# Fitting a helical minibinder to a DUF1643 protein

This site on a bacterial DUF1643 domain-containing protein posed a mixed chemical problem. Its loops and short helices placed oily side chains beside charged groups and exposed backbone, so a binder had to cover nonpolar surface while replacing the hydrogen bonds of any water it displaced. All structures and binding effects described here came from computation, not experiment.

Target sequence: MPKAKKATAALGSPAPLPLGPVDPLVRERTRFSPDRTHRFTLFRHWGDVEDYACGISMNPSGATEEDGDQTVDGMCDRARNYWGVGAYYQLNVMSIRGTYSDELGSAQTLSLPENDKWIREIAPKARFVVVSWGRTGHMSGRGTEVEKILREVCDPEKVFCFAKNKDGSPTHPLYISRNAPLIPFFS

Starting minibinder, 63 residues: MRVETEADREYFRRLIAQMNEATDAGDPAGAKRTDLKIVEDGVDDAPDELFEEFARAYKRFVQ

Computed backbone of the complex, before any changes:
Amino acid sequence: MPKAKKATAALGSPAPLPLGPVDPLVRERTRFSPDRTHRFTLFRHWGDVEDYACGISMNPSGATEEDGDQTVDGMCDRARNYWGVGAYYQLNVMSIRGTYSDELGSAQTLSLPENDKWIREIAPKARFVVVSWGRTGHMSGRGTEVEKILREVCDPEKVFCFAKNKDGSPTHPLYISRNAPLIPFFS
Amino acid sequence: MRVETEADREYFRRLIAQMNEATDAGDPAGAKRTDLKIVEDGVDDAPDELFEEFARAYKRFVQ
Repeated sequence: MPKAKKATAALGSPAPLPLGPVDPLVRERTRFSPDRTHRFTLFRHWGDVEDYACGISMNPSGATEEDGDQTVDGMCDRARNYWGVGAYYQLNVMSIRGTYSDELGSAQTLSLPENDKWIREIAPKARFVVVSWGRTGHMSGRGTEVEKILREVCDPEKVFCFAKNKDGSPTHPLYISRNAPLIPFFS
Repeated sequence: MRVETEADREYFRRLIAQMNEATDAGDPAGAKRTDLKIVEDGVDDAPDELFEEFARAYKRFVQ
């Protein structure tokens, strides 16, 4: 077997992340609840890891440290090829992962409080923020709560969307051209 | 998923009915599961009339 090691765990650190072909920084910065029914952040990079865009959508779908999904892959393509940042964080207004198991359906919480903590931590350090949680995010009240957070922690001029619905909510990027321009959200 | 066909609209109407049935039966876990499925399957892309049907069911559930 080849003996080359790619990474080692530092002494005194928390237990290392599961081994695999996934970039260690992607593993470190992609964050789930312990039972993985909630995803708070998903990270991707191809350049300067501190120069990133932050997307905030409705709720996570299938993407993980190792797997993508249509939305994450499309946002990463935009971030890399049209926006010119070196990395991308995907966040959401609700932390519950998509069509999760029936046992989770008895859970009372669609978004854990830790989700807002990560929005407060990550959004202000982004080069800019792109919001896209739709009418459903607005209807649930979570969109309004996240707007308050973004006004508190971000320069409002760095918050963008693709378009706005009649109710003022930012549209989801499904079927939007990859080179579509961003427009200010808070104007 | 785009809500483009009559079958798409009927699919969402069935889920909305399930959500109301769970609410009527006093089953908030069932109503929450159905709410999440409606959202994930893309009701946000529905015509305004269908989205308003969902919004009414949601309002009944969260009361």

Each design was compared with the template, meaning the best sequence up to that point. Residues belong to the binder unless identified as the target's.

## The contact faces of helices 2 and 3

V39M/F51V came out far behind the starting template in the prediction. V39 in helix 2 had rested against target M58 and T136, and F51 in helix 3 against target R135, T136 and M139. The variant could not be placed reliably on the target. Lengthening one side chain while shrinking the other may have spoiled their shared fit, but neither change could be blamed alone.

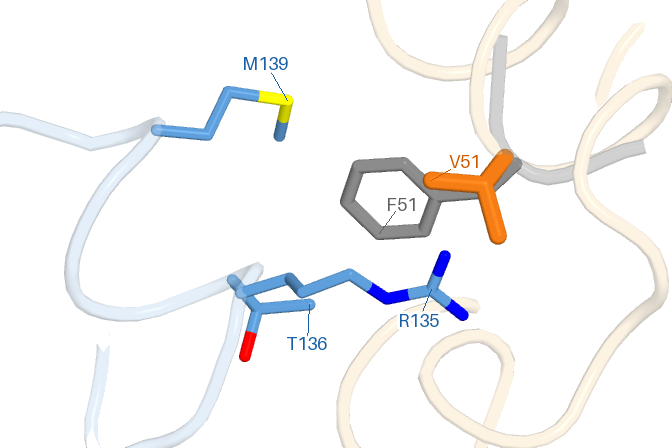
F51V is overlaid on the template's pose near target R135, T136 and M139, with the old side chain gray, the new one orange and target residues blue. These views use one predicted model apiece and draw its polar contacts as dashes; the discussion ignores those that don't recur across predictions.

R33M was predicted to weaken binding greatly. R33, in helix 2, had only grazed target D102, yet methionine left the design without a dependable binding position. So slight a contact did not explain the loss, although arginine's positive charge may have mattered near that acidic residue.

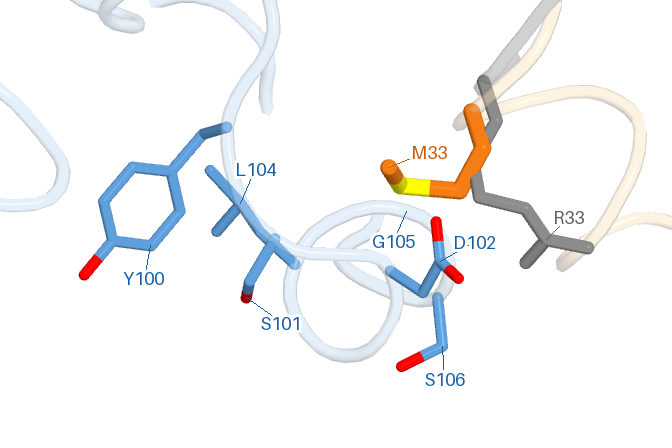
R33M is overlaid on the template's pose beside target S101, D102 and L104.

P28S/K32L was a far better predicted binder and became the template. Position 28 made no lasting target contact as either residue. K32 in helix 2 had hydrogen-bonded to the backbone of target Q108, whereas L32 nestled against target A107 and L110. In helix 3, A55 gained contact with target M139 and Y58 with target L110, while E40 in helix 2 lost its packing against target G98. Leucine plausibly suited this nonpolar patch better than a charged lysine, though a contribution from S28 could not be excluded.

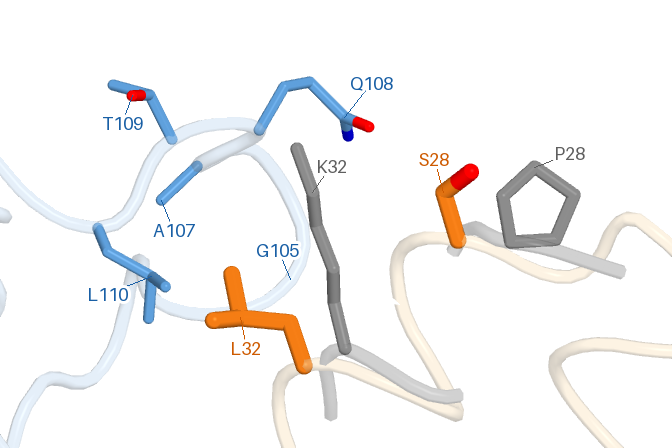
P28S/K32L is shown with target A107, Q108, T109 and L110.

F51Y fell behind the new template in the prediction. Phenylalanine had lain across target R135, T136 and M139. Tyrosine hydrogen-bonded to the target's R135 and T136 backbone and T136 side chain, but kept only the packing on R135. Elsewhere, L32 reached target L104 and D45 reached target Y175. The hydroxyl's bonds apparently did not repay the lost nonpolar contact.

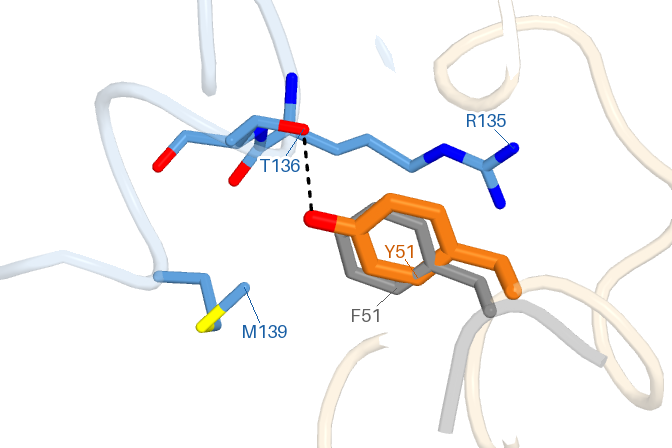
F51Y is shown against target R135, T136 and M139.

## The connecting loop and the end of helix 2

A46L made a much poorer predicted binder. This residue, in the loop between helices 2 and 3, kept its backbone hydrogen bond to target R135. Nearby D44, however, lost its packing and one hydrogen bond with target R135, along with its bond to the backbone of target T136. V43 and D44 now met target H172, and D45 met target Y175, suggesting that the larger side chain had displaced the loop.

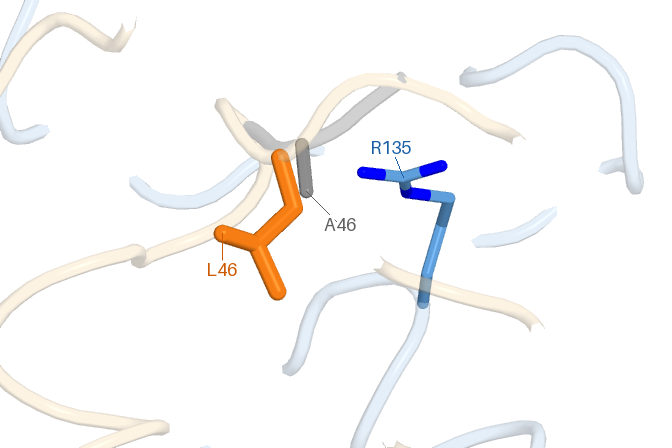
A46L is shown beside target R135.

With E40L, predicted binding weakened sharply. The glutamate in helix 2 had hydrogen-bonded to target T99, including its backbone, and to target Y100. Leucine merely leaned on target G98. A hydrocarbon side chain cannot accept hydrogen bonds, so it probably left those polar groups poorly satisfied.

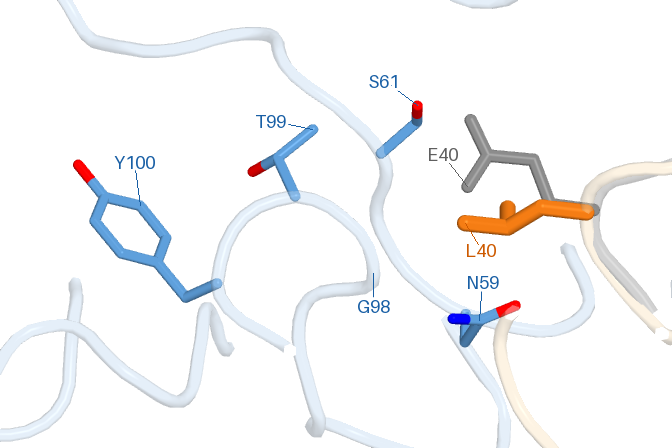
E40L is shown near target G98, T99 and Y100.

The prediction put A46Y far behind the template. Alanine had bonded to target R135 through its backbone, but the tyrosine variant settled into no trustworthy arrangement. Together with A46L, this suggested that the loop had little tolerance for bulk here.

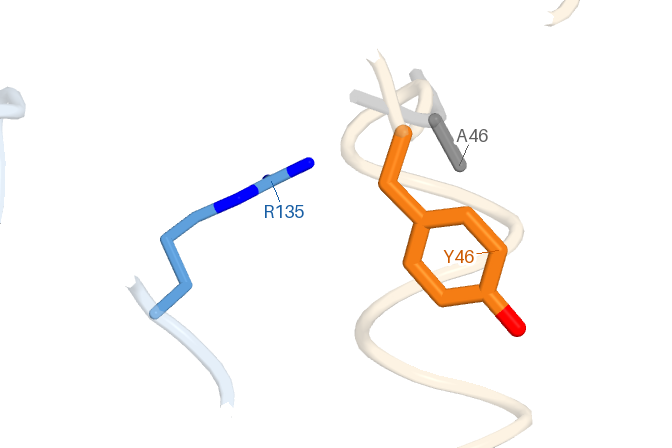
A46Y is overlaid on the template's pose next to target R135.

S28P/E40Y was a far poorer predicted binder. Position 28 stayed clear of the target on returning to proline. Y40 traded glutamate's bonds with target T99 and Y100 for bonds to target N59 and the backbone of P60 and S61, and lay against target N59, S61 and G98. Meanwhile, F51 lost contact with target T136. The ring may have shifted the binder, although its effect was not separated from the proline's.

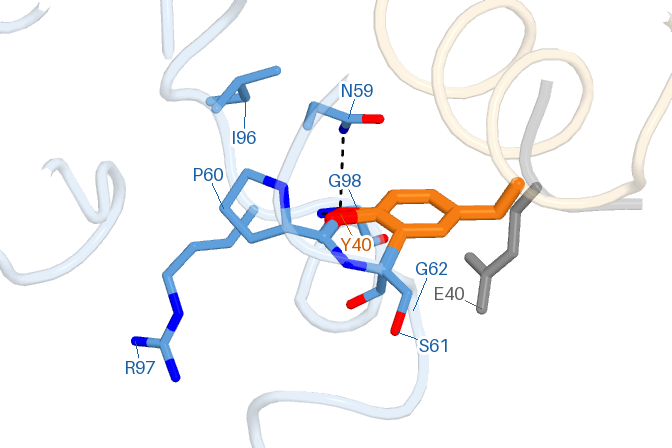
E40Y is shown among target N59, P60, S61 and G98.

A29L/D44W was predicted to weaken binding severely. A29 in helix 2 had only brushed target G105, while D44 had fitted against target G134 and R135 and hydrogen-bonded to the backbone of R135 and T136. The variant gave no reliable complex. Tryptophan cannot reproduce the bonding of a compact carboxylate, which offered a likely explanation, but L29 may also have contributed.

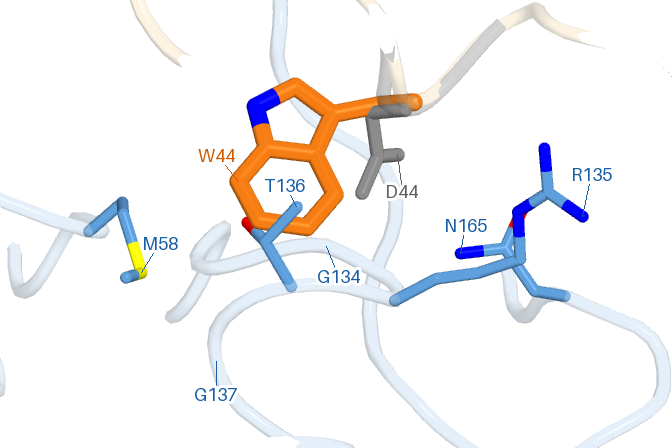
D44W is overlaid on the template's pose near target G134, R135 and T136.

## The middle of helix 2 and its surroundings

D35F came out ahead in the prediction and joined P28S/K32L in the template. Aspartate had scarcely reached target L110, whereas phenylalanine spanned target M94, L110 and T136. F54 in helix 3 also gained contact with target T136. The benefit probably came from covering a largely nonpolar surface with a ring, in place of a charge that is costly to bury.

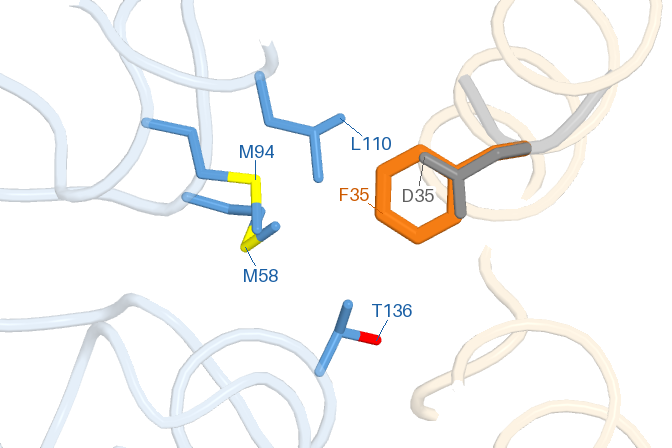
D35F is shown with target M58, M94, L110 and T136.

L36H/D45P left predicted binding about the same and was not kept. H36 preserved leucine's contacts with target I96 and G98, hydrogen-bonded to their backbones and to target N59, and touched target R97. Loop position 45 remained marginal. V39 gained contact with target M58 and T136, and D44 bonded to target N165. However, M1 lost its bond to target Y175, L32 parted from target L110, and F35 from target M94. The gains and losses seemed to cancel.

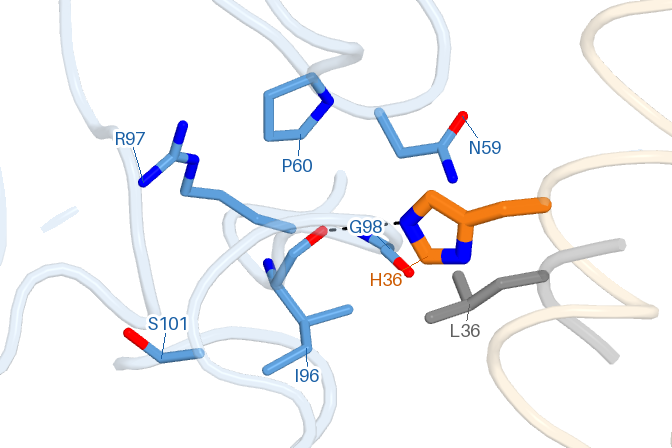
L36H is shown among target N59, I96, R97 and G98.

R33K/F61W drew roughly level in the prediction, so the template stood. Arginine had skimmed target S101 and D102, while lysine rested on target L104. Either ring at position 61 in helix 3 met target L110, though L32 lost that contact in the variant. Set beside R33M, this result was consistent with a preference for positive charge at position 33.

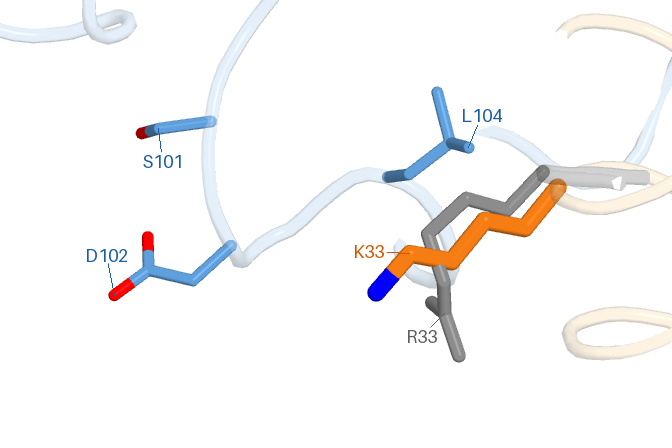
R33K is shown beside target S101, D102 and L104.

## Across the loop and both helices

A46E/A55F was a poorer predicted binder. E46 retained the backbone bond to target R135, and F55 touched target M139 as alanine had. L32 gained target A107, while M1 lost its backbone bond to target Y175. These small differences gave no clear cause, though either alanine position may have been too tight for its replacement.

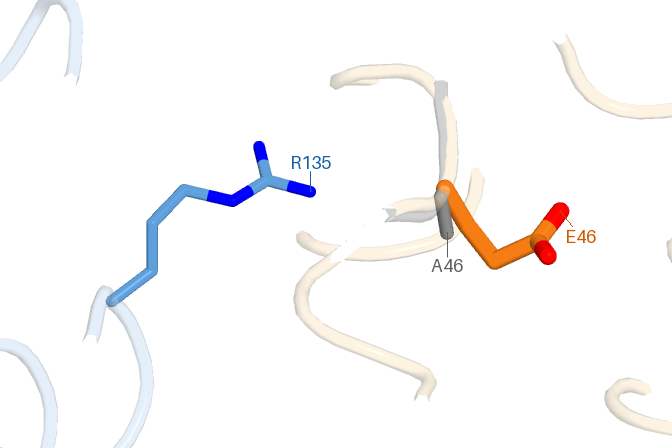
A46E is shown next to target R135.

L36R/A55L trailed the template by a wide margin in the prediction. Position 36 still lay against target I96 and G98, and position 55 against target M139, so the contacts did not account for the drop. A partly buried charge at 36 or crowding at 55 were both possible.

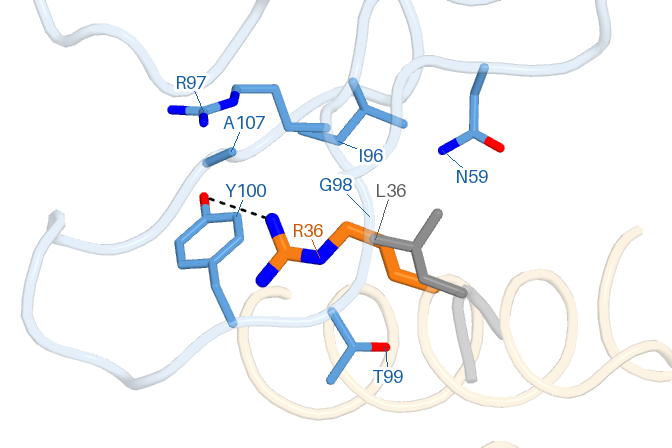
L36R is shown near target I96, R97 and G98.

For D44T/F51L, the prediction was much weaker binding. T44 lost aspartate's hydrogen bonds to target R135 and T136, keeping only a glancing contact with R135. L51 still met target R135 but no longer reached T136 or M139, and M1 lost its bond to target Y175. Helix 2 added contacts from L32, V39 and E40 to target T109, M58 and T99, respectively. These apparently could not offset two changes that each loosened the grip on the same target segment.

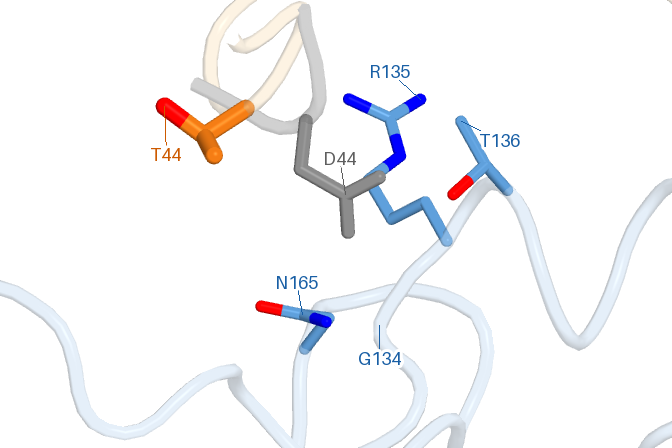
D44T is shown with target G134, R135, T136 and N165.

L32M made little difference to predicted binding and was not carried forward. Leucine had touched target I96 and L110 in this template. Methionine lay along target A107, T109 and L110, and R33 gained contact with target L104. The patch appeared to accept either nonpolar shape.

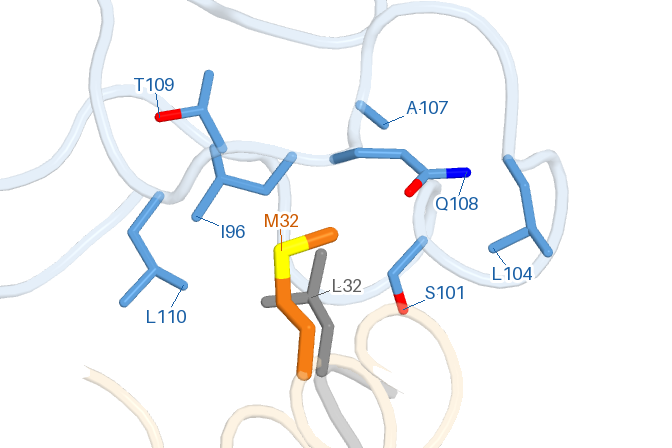
L32M is shown among target I96, A107, T109 and L110.

## The interface as a whole

The best design overall carried P28S/K32L/D35F. It was a far better predicted binder than the start, and its interface was modelled with confidence.

Final sequence: MRVETEADREYFRRLIAQMNEATDAGDSAGALRTFLKIVEDGVDDAPDELFEEFARAYKRFVQ

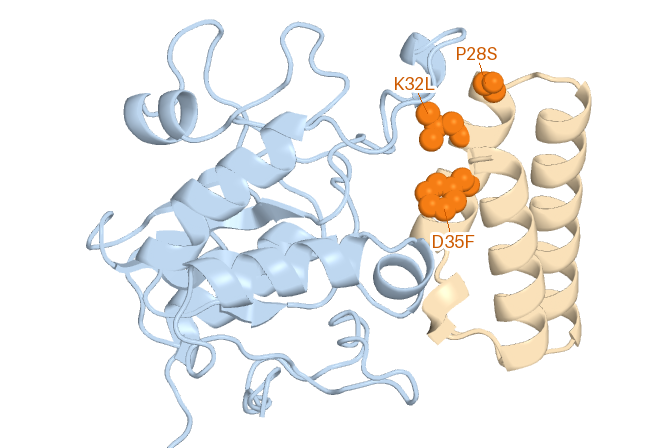
The whole final complex is shown with the target pale blue, the binder pale orange and the side chains that differ from the start as orange spheres.

The predictions favored a broad nonpolar face across two helices. On helix 2, that meant leucine or methionine at 32, phenylalanine at 35 and leucine at 36, together covering target M94, I96 and L110. Histidine at 36 was tolerated alongside D45P. On helix 3, F51, F54 and Y58 surrounded target M139 with the small A55, and an aromatic ring at 61 met target L110.

Around that face, the favored design kept specific polar groups. D44 bonded to target R135 and T136, alanine at 46 added a backbone bond to target R135, and D48 formed salt bridges with target R135 and K166. The backbones of M1 and R2 held target Y175. The predictions also preferred a positive residue at 33 and glutamate at 40, although neither made a steady contact in the final model.

They disfavored bulk at 46, tyrosine at 51, and nonpolar replacements at 33 or 40. Paired changes further cautioned against replacing D44, shrinking F51, enlarging A55 or placing arginine at 36. Added hydrophobic surface was favored where it faced the target's nonpolar patch and left the loop's hydrogen bonds intact.